Designing a minibinder against a YCII-related protein

A tryptophan on one of the target's helices marks this binding site, with a phenylalanine and a methionine beside it and a polar stretch further along. The target is a bacterial YCII-related domain-containing protein, and the binder is a 68-residue minibinder that meets it with two helices. Every structure and every effect on binding described here is computed, not measured.

Target sequence: MKKFMAVYIGTEDAQRRSGWEDLSEETRNERIRAGFDAWMAWGEKHKSAVLQTGGPLGKTKRTGPDGVSDIKNAMAGYVIVQAESHEAAAKLFEGHPHFSIFPGDSVEVMEILPIPTTP

Starting binder, the first baseline: SAKDFFVFFIAYLFQPINDRPDPSSESQVEVLADLVKEHPKYRDEVVRVLRKEYPGIPLFEKFLEFLQ

A model of the two together, with the target as the first chain:
Amino acid sequence: MKKFMAVYIGTEDAQRRSGWEDLSEETRNERIRAGFDAWMAWGEKHKSAVLQTGGPLGKTKRTGPDGVSDIKNAMAGYVIVQAESHEAAAKLFEGHPHFSIFPGDSVEVMEILPIPTTP
Amino acid sequence: SAKDFFVFFIAYLFQPINDRPDPSSESQVEVLADLVKEHPKYRDEVVRVLRKEYPGIPLFEKFLEFLQ
Repeated sequence: MKKFMAVYIGTEDAQRRSGWEDLSEETRNERIRAGFDAWMAWGEKHKSAVLQTGGPLGKTKRTGPDGVSDIKNAMAGYVIVQAESHEAAAKLFEGHPHFSIFPGDSVEVMEILPIPTTP
Repeated sequence: SAKDFFVFFIAYLFQPINDRPDPSSESQVEVLADLVKEHPKYRDEVVRVLRKEYPGIPLFEKFLEFLQ
């Protein structure tokens, strides 16, 4: 099993394309409940693959050569999973409610490369 | 754990509602509170996490009102 970081990506463009802000209050609330059900079902279906549930990501500070500044990026949350391959890890997120029900953009999946142990 | 995942979901939705409030924000917060009421064993952890992250925020106070 290999270990992967999966990042829930959210963009202003995906939010606009989704039409989320144009939905009636009733429809938006229905989407929240449907999304809850789908996200809980996803977690149950893949509970053996999920190593860490992760968390939502707050505002971003950048520490760089010019010091600390406030920036905005597309990373809205993360989860740590295991799978036999990168392809298998990515397929865990096919149809995920983050982008199929909620106005998320996508999920980006990267292997957490193992750090060699010294003998 | 199921508790960690439930708390993650509530916080994940609460954050954008709080960051970009609109006329439907209170209704969305009420839906989140209803979900918490349906899962009372997770209530204390949800409140603890949200209170730590959002002290004194009007929508969090509304969330608490809906939980009662």

Is leucine in place of the binder's Val31 deleterious to binding? Yes, it is predicted to be. Both side chains reach from the second helix to the target's Asn29 and Ile32, so the extra carbon finds no new partner. The contacts alone do not explain the decline, and valine stays.

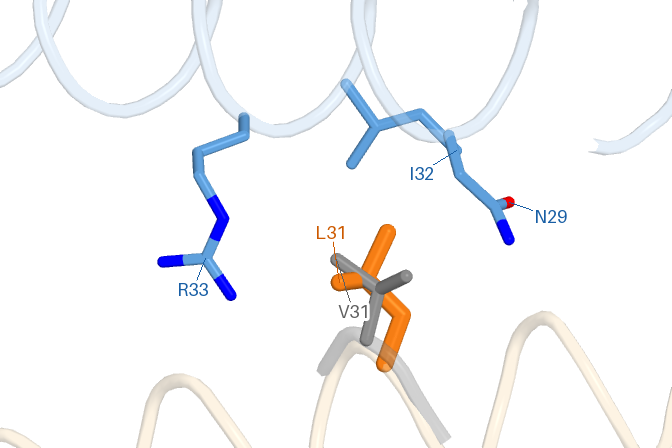
Leucine (orange) in place of Val31 (gray), with the target's Asn29, Ile32 and Arg33 in blue. These views use one predicted model apiece and draw its polar contacts as dashes; the discussion ignores those that don't recur across predictions.

Are asparagine in place of Ser1 and tryptophan in place of Phe6 bad news? Yes, predicted binding suffers badly. The binder's first residue gives up a faint touch on target Thr53. In the first helix, tryptophan still meets target Phe36, but binder His39 loses that residue and binder Phe5 loses Thr53. The larger ring may unsettle its surroundings, though neither mutation is tested alone. Both are dropped.

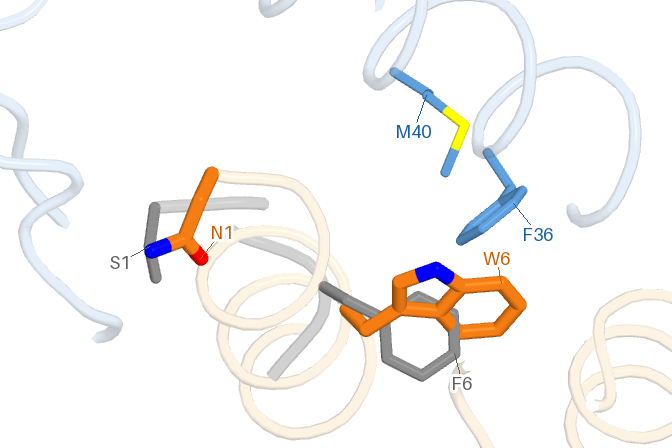
Tryptophan in place of Phe6 and asparagine in place of Ser1, with target Phe36 and Met40.

What do leucine in place of Phe8 and lysine in place of Ser24 do to the interaction? They loosen it in the model. Phe8, on the first helix, lies against the target's Tyr8, Trp39 and the loop from Thr53 to Pro56, whereas leucine only grazes the loop. On the second helix, lysine forfeits serine's hydrogen bond to target Arg28 and its contact with Glu25. Either loss could matter, and the baseline stands.

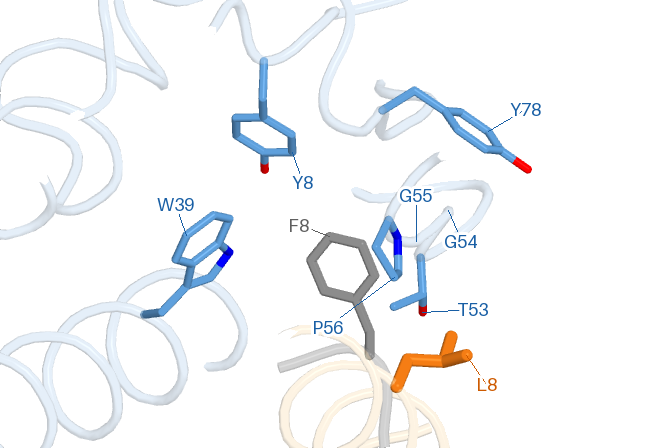
Leucine in place of Phe8, with target Tyr8, Trp39, Tyr78 and Thr53 to Pro56.

What consequence does leucine in place of Phe8 have by itself? Predicted binding becomes weaker. Of all the ring's target partners, leucine retains only Thr53, and binder His39 slips off target Phe36. Hydrophobicity alone seems insufficient here, probably because a flat ring covers the glycine-rich loop better than a branched chain can. Phe8 remains.

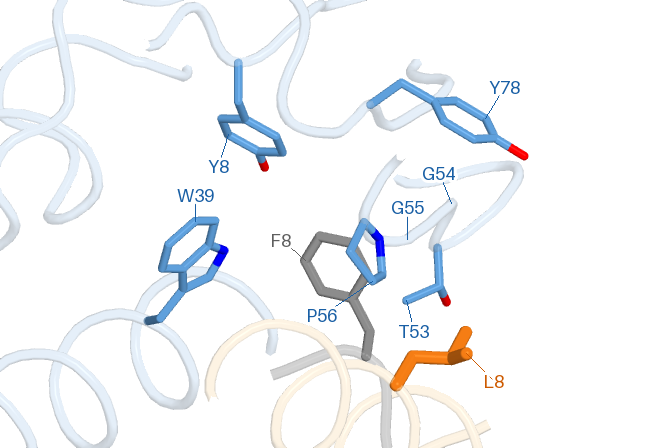
Leucine in place of Phe8, beside the target's Trp39, Thr53, Gly54, Gly55 and Pro56.

Is isoleucine in place of Leu35 an upgrade? Yes, a predicted upgrade. This second-helix position keeps its contact with target Phe36 and adds Arg33. The two side chains are the same size, so the gain likely comes from shape, with isoleucine branching nearer the backbone. This variant becomes the baseline.

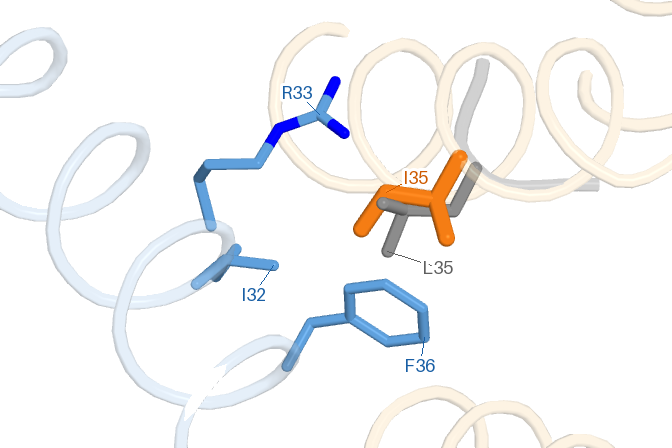
Isoleucine in place of Leu35, with target Ile32, Arg33 and Phe36.

Does tyrosine in place of Asp4 bring about stronger binding than the baseline's? No, computed binding weakens. Either residue rests on target Thr53 from early in the first helix, so the ring adds no partner, while binder Ser27 loses its hydrogen bond to target Asn29. The link to that distant change is unclear, and aspartate is kept.

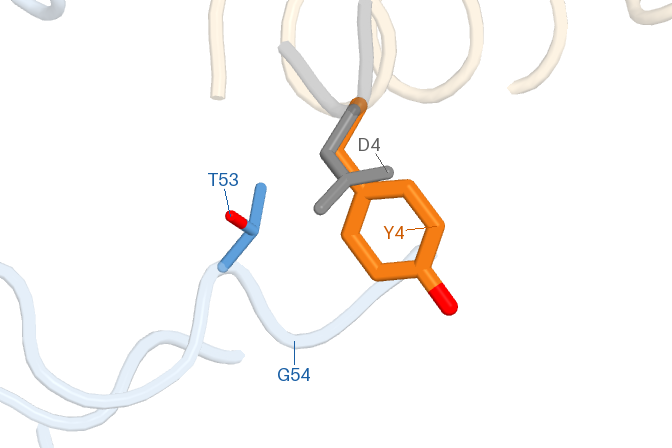
Tyrosine in place of Asp4, with target Thr53 and Gly54.

Is leucine in place of Gln28 deleterious? Yes, according to the prediction. From the second helix, leucine preserves glutamine's contact with target Ile32 and also reaches target Arg28. A polar amide may suit this charged neighborhood better, but no lost contact accounts for the result. Glutamine stays.

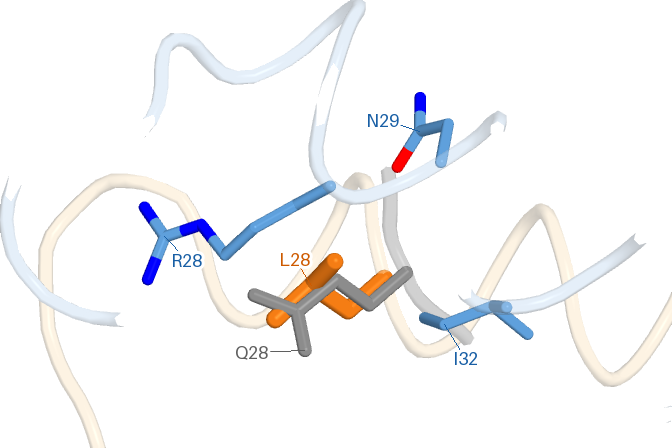
Leucine in place of Gln28, with target Arg28, Asn29 and Ile32.

Frankly, is glutamate in place of Ile35 bad news for binding? Yes, predicted binding suffers greatly. Isoleucine sits against target Arg33 and Phe36, but the glutamate variant cannot be placed reliably on the target, so its contacts are unknown. The cost of burying a charge beside an aromatic ring is a plausible cause. The mutation is discarded.

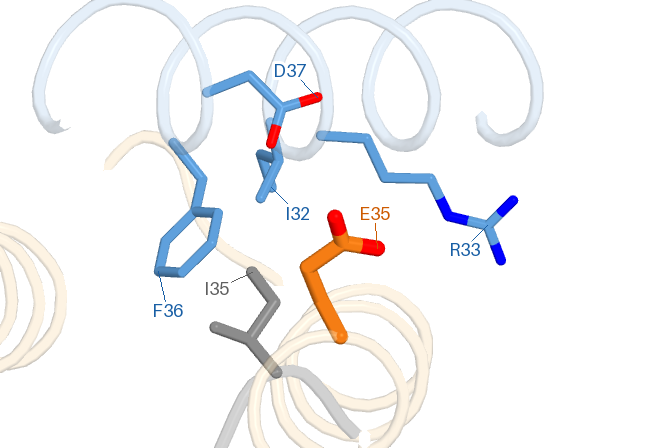
Glutamate in place of Ile35, with target Ile32, Arg33, Phe36 and Asp37.

What do tryptophan in place of Gln15 and tyrosine in place of Ile35 do to the interaction? They are predicted to loosen it sharply. Tryptophan loses the hydrogen bond that glutamine makes from the first helix to the backbone of target Leu57. Tyrosine keeps target Phe36 and hydrogen-bonds to Asp37 but leaves Arg33, and other contacts shift, with binder Phe8 losing target Thr53. The new bond evidently does not rescue the pair, and neither is kept.

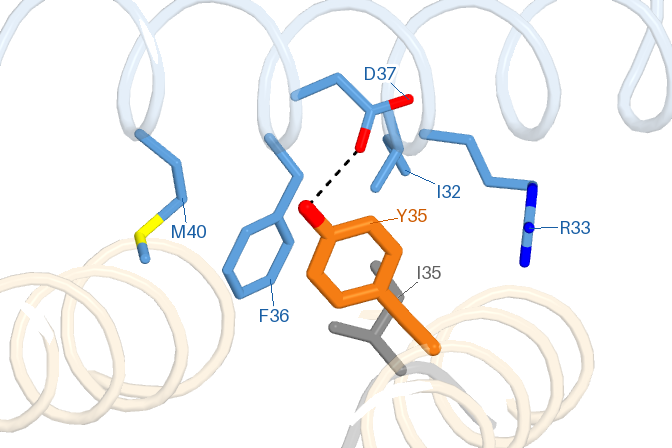
Tyrosine in place of Ile35, with target Arg33, Phe36, Asp37 and Met40.

What consequence does glycine in place of Phe6 have? Modelled binding becomes much weaker. The ring covers target Phe36 and Met40, which glycine scarcely reaches. Glycine may also destabilize the first helix, and new contacts elsewhere do not make up the difference. Phe6 is retained.

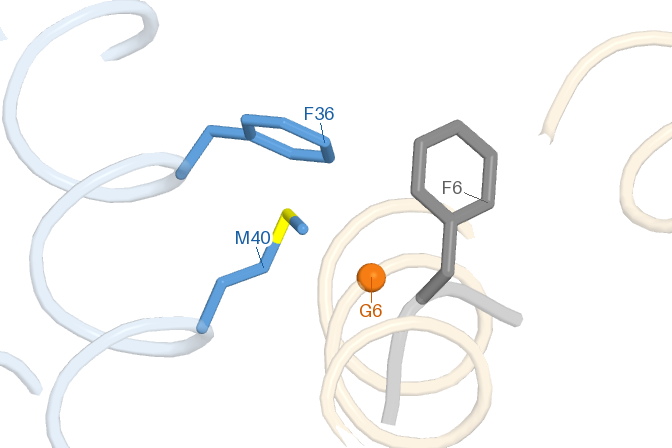
Glycine in place of Phe6, with target Phe36 and Met40.

Is tryptophan in place of Ile35, with leucine in place of Glu38, an upgrade? No, it is a steep predicted downgrade. The model finds no dependable arrangement for this complex. Leucine cannot form the salt bridge that Glu38 makes from the second helix to target Arg33, and tryptophan may be too bulky beside target Phe36, but their effects cannot be separated. The baseline is unchanged.

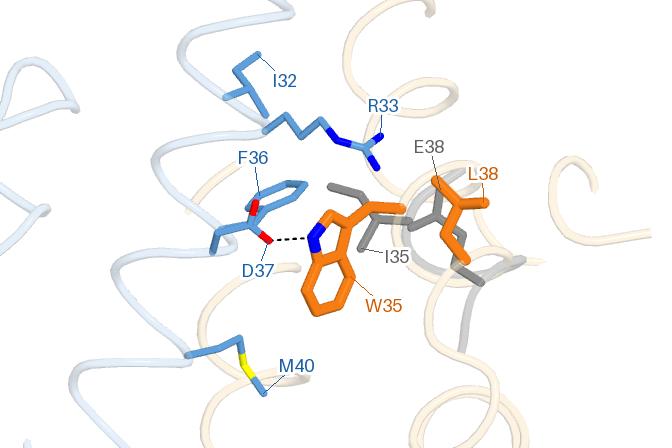
Tryptophan in place of Ile35 and leucine in place of Glu38, with target Arg33, Phe36 and Asp37.

Does threonine in place of Phe5 bring about stronger binding than the baseline's? Yes, stronger binding is predicted. The first-helix phenylalanine touches target Met40, Trp42, Gly43, Val50 and Thr53, whereas threonine meets just Trp39 and Met40. The contacts offer no clear explanation, though a small residue may let the helix settle more comfortably. Thr5 joins Ile35 in the baseline.

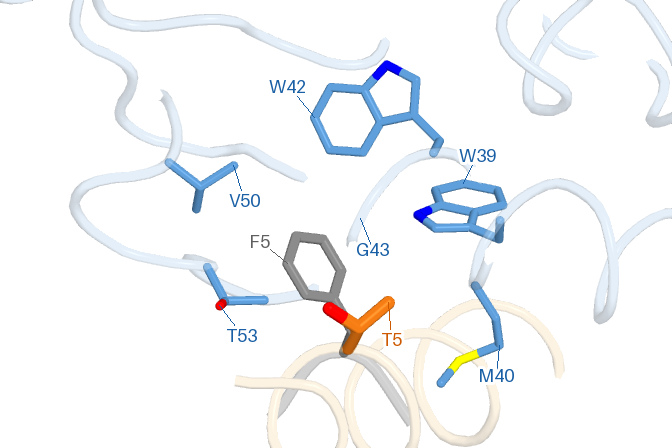
Threonine in place of Phe5, with target Trp39, Met40, Trp42, Gly43, Val50 and Thr53.

Are valine in place of Leu13 and lysine in place of Gln15 deleterious? No, the pair is predicted to be advantageous. In the first helix, valine keeps leucine's contact with target Phe102 and adds Ile32, while lysine trades the backbone hydrogen bond at target Leu57 for contact with Gly58. Binder Tyr12 also shifts from target Pro56 and Ala76 to Phe102. Better packing around Phe102 may contribute, but neither mutation can be credited alone. Both are carried forward.

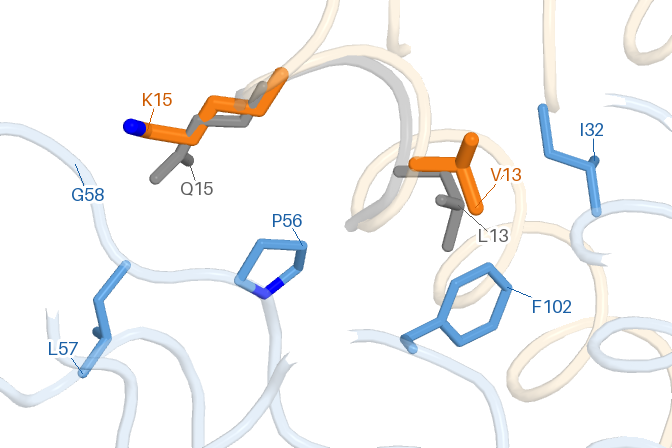
Valine in place of Leu13 and lysine in place of Gln15, with target Ile32, Leu57, Gly58 and Phe102.

Is valine in place of Tyr12 bad news? Yes, computed binding suffers severely. This first-helix tyrosine nestles among target Trp39, His98 and Phe102 and hydrogen-bonds to the histidine. Valine reaches only target Pro56. Ring and hydroxyl disappear together, so either or both may matter, and tyrosine stays.

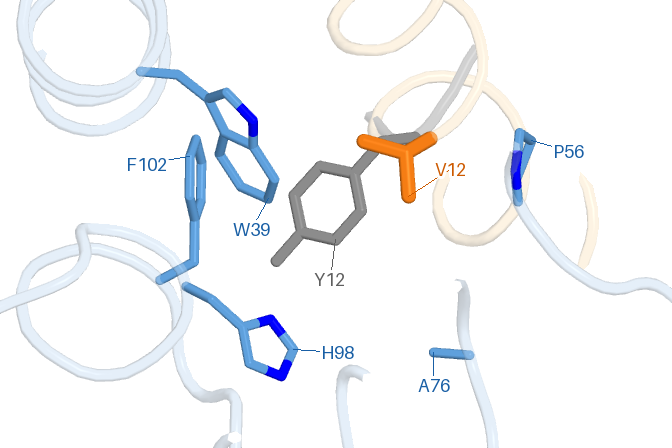
Valine in place of Tyr12, with target Trp39, Pro56, His98 and Phe102.

What does serine in place of Ala11 do to the interaction? Nothing notable, as the modelled interaction holds. Both small side chains rest on target Pro56 from the first helix, and the hydroxyl gains no hydrogen bond to the target. The baseline keeps alanine.

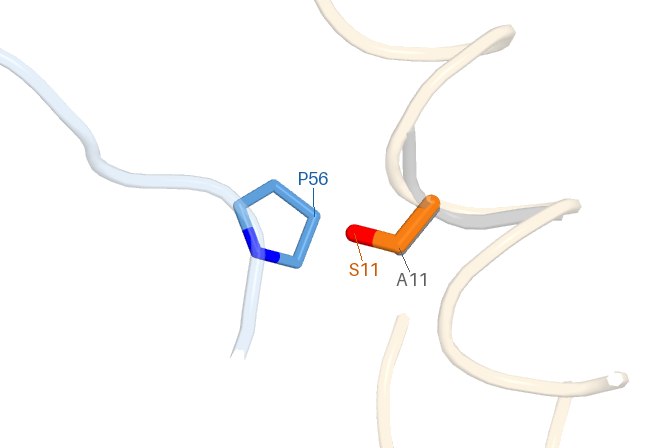
Serine in place of Ala11, with target Pro56.

What consequence do alanine in place of Asp22 and glycine in place of Ser27 have? Predicted binding becomes far weaker. Alanine, in a binder loop, loses a glancing contact with target Arg28. Glycine removes the second helix's hydrogen bonds to target Glu25 and Asn29 at this position. Binder Ser25 picks up Glu25, but binder Val13 leaves target Ile32 and Phe102, suggesting a wider shift. Neither mutation is adopted.

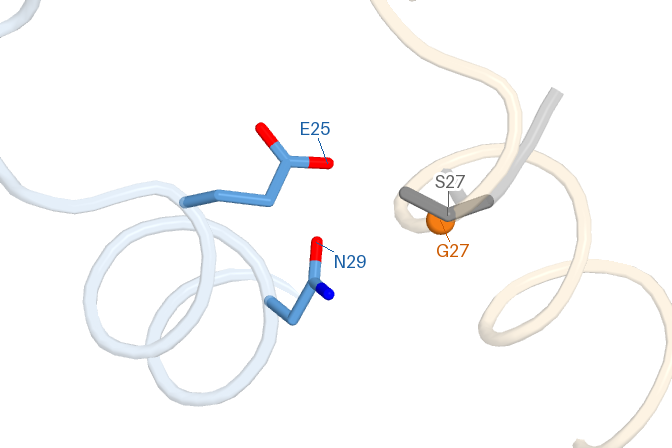
Glycine in place of Ser27, with target Glu25 and Asn29.

Is methionine in place of Phe6, with isoleucine in place of Glu38, an upgrade? No, the prediction is a large downgrade. Methionine holds target Phe36 but lets go of Met40, and isoleucine abolishes the salt bridge to target Arg33. Binder Ser24 also loses its hydrogen bond to target Arg28. Lost packing and lost polar pairing may both contribute, and the variant is set aside.

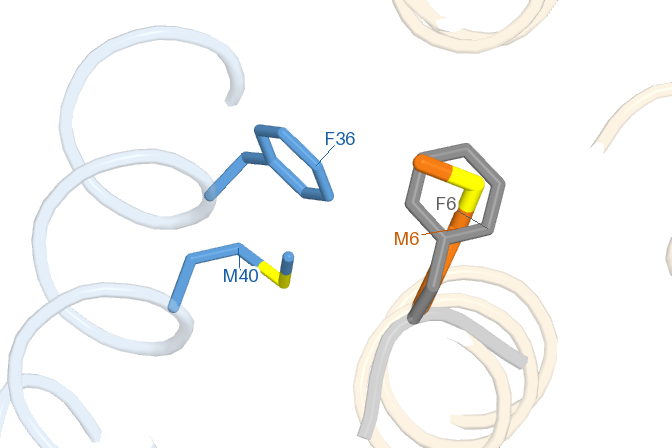
Methionine in place of Phe6, with target Phe36 and Met40.

Do proline in place of Ala2 and lysine in place of Ser27 bring about stronger binding than the baseline's? No, modelled binding weakens. At the start of the first helix, proline brushes target Met40 just as alanine does. Lysine still touches target Glu25 but loses serine's hydrogen bonds to it and to Asn29, and forms no salt bridge despite its complementary charge. That loss is a plausible cause, though proline may contribute. Neither is kept.

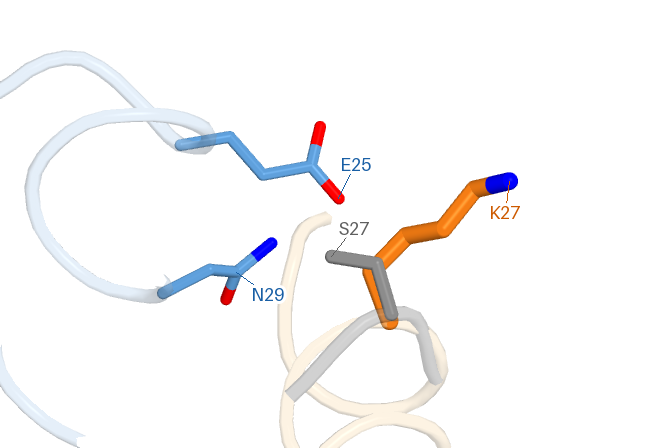
Lysine in place of Ser27, with target Glu25 and Asn29.

The best design overall carries threonine in place of Phe5, valine in place of Leu13, lysine in place of Gln15 and isoleucine in place of Leu35. It is predicted to bind far better than the start, and its interface is modelled with confidence.

Final sequence: SAKDTFVFFIAYVFKPINDRPDPSSESQVEVLADIVKEHPKYRDEVVRVLRKEYPGIPLFEKFLEFLQ

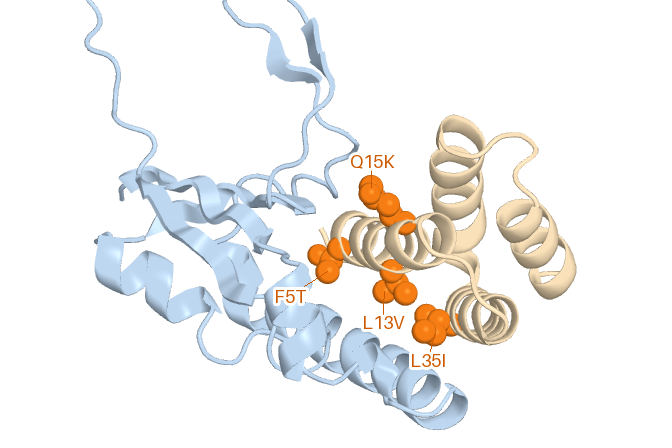
The whole final complex, with the target pale blue, the binder pale orange and the side chains that differ from the start as orange spheres.

So what does this target want from a binder? The predictions favor an aromatic face on the first helix: Phe6 over target Phe36 and Met40, Phe8 against target Trp39 and the glycine-rich loop, and Tyr12 hydrogen-bonded to target His98. Binder Phe9 shares that face but is untested. Around these rings, the models prefer threonine to phenylalanine at position 5, accept alanine or serine at 11, and favor Val13 and Lys15 as a pair.

On the second helix, they favor the compact, beta-branched Val31 and Ile35, and glutamine over leucine at 28. The hydrogen bonds of Ser24 and Ser27 and the salt bridge from Glu38 to target Arg33 also look worth preserving, although that evidence comes from paired mutations. The predictions argue against shrinking the rings at 6, 8 and 12, placing a negative charge at 35, and assuming that a bulkier side chain will grip better.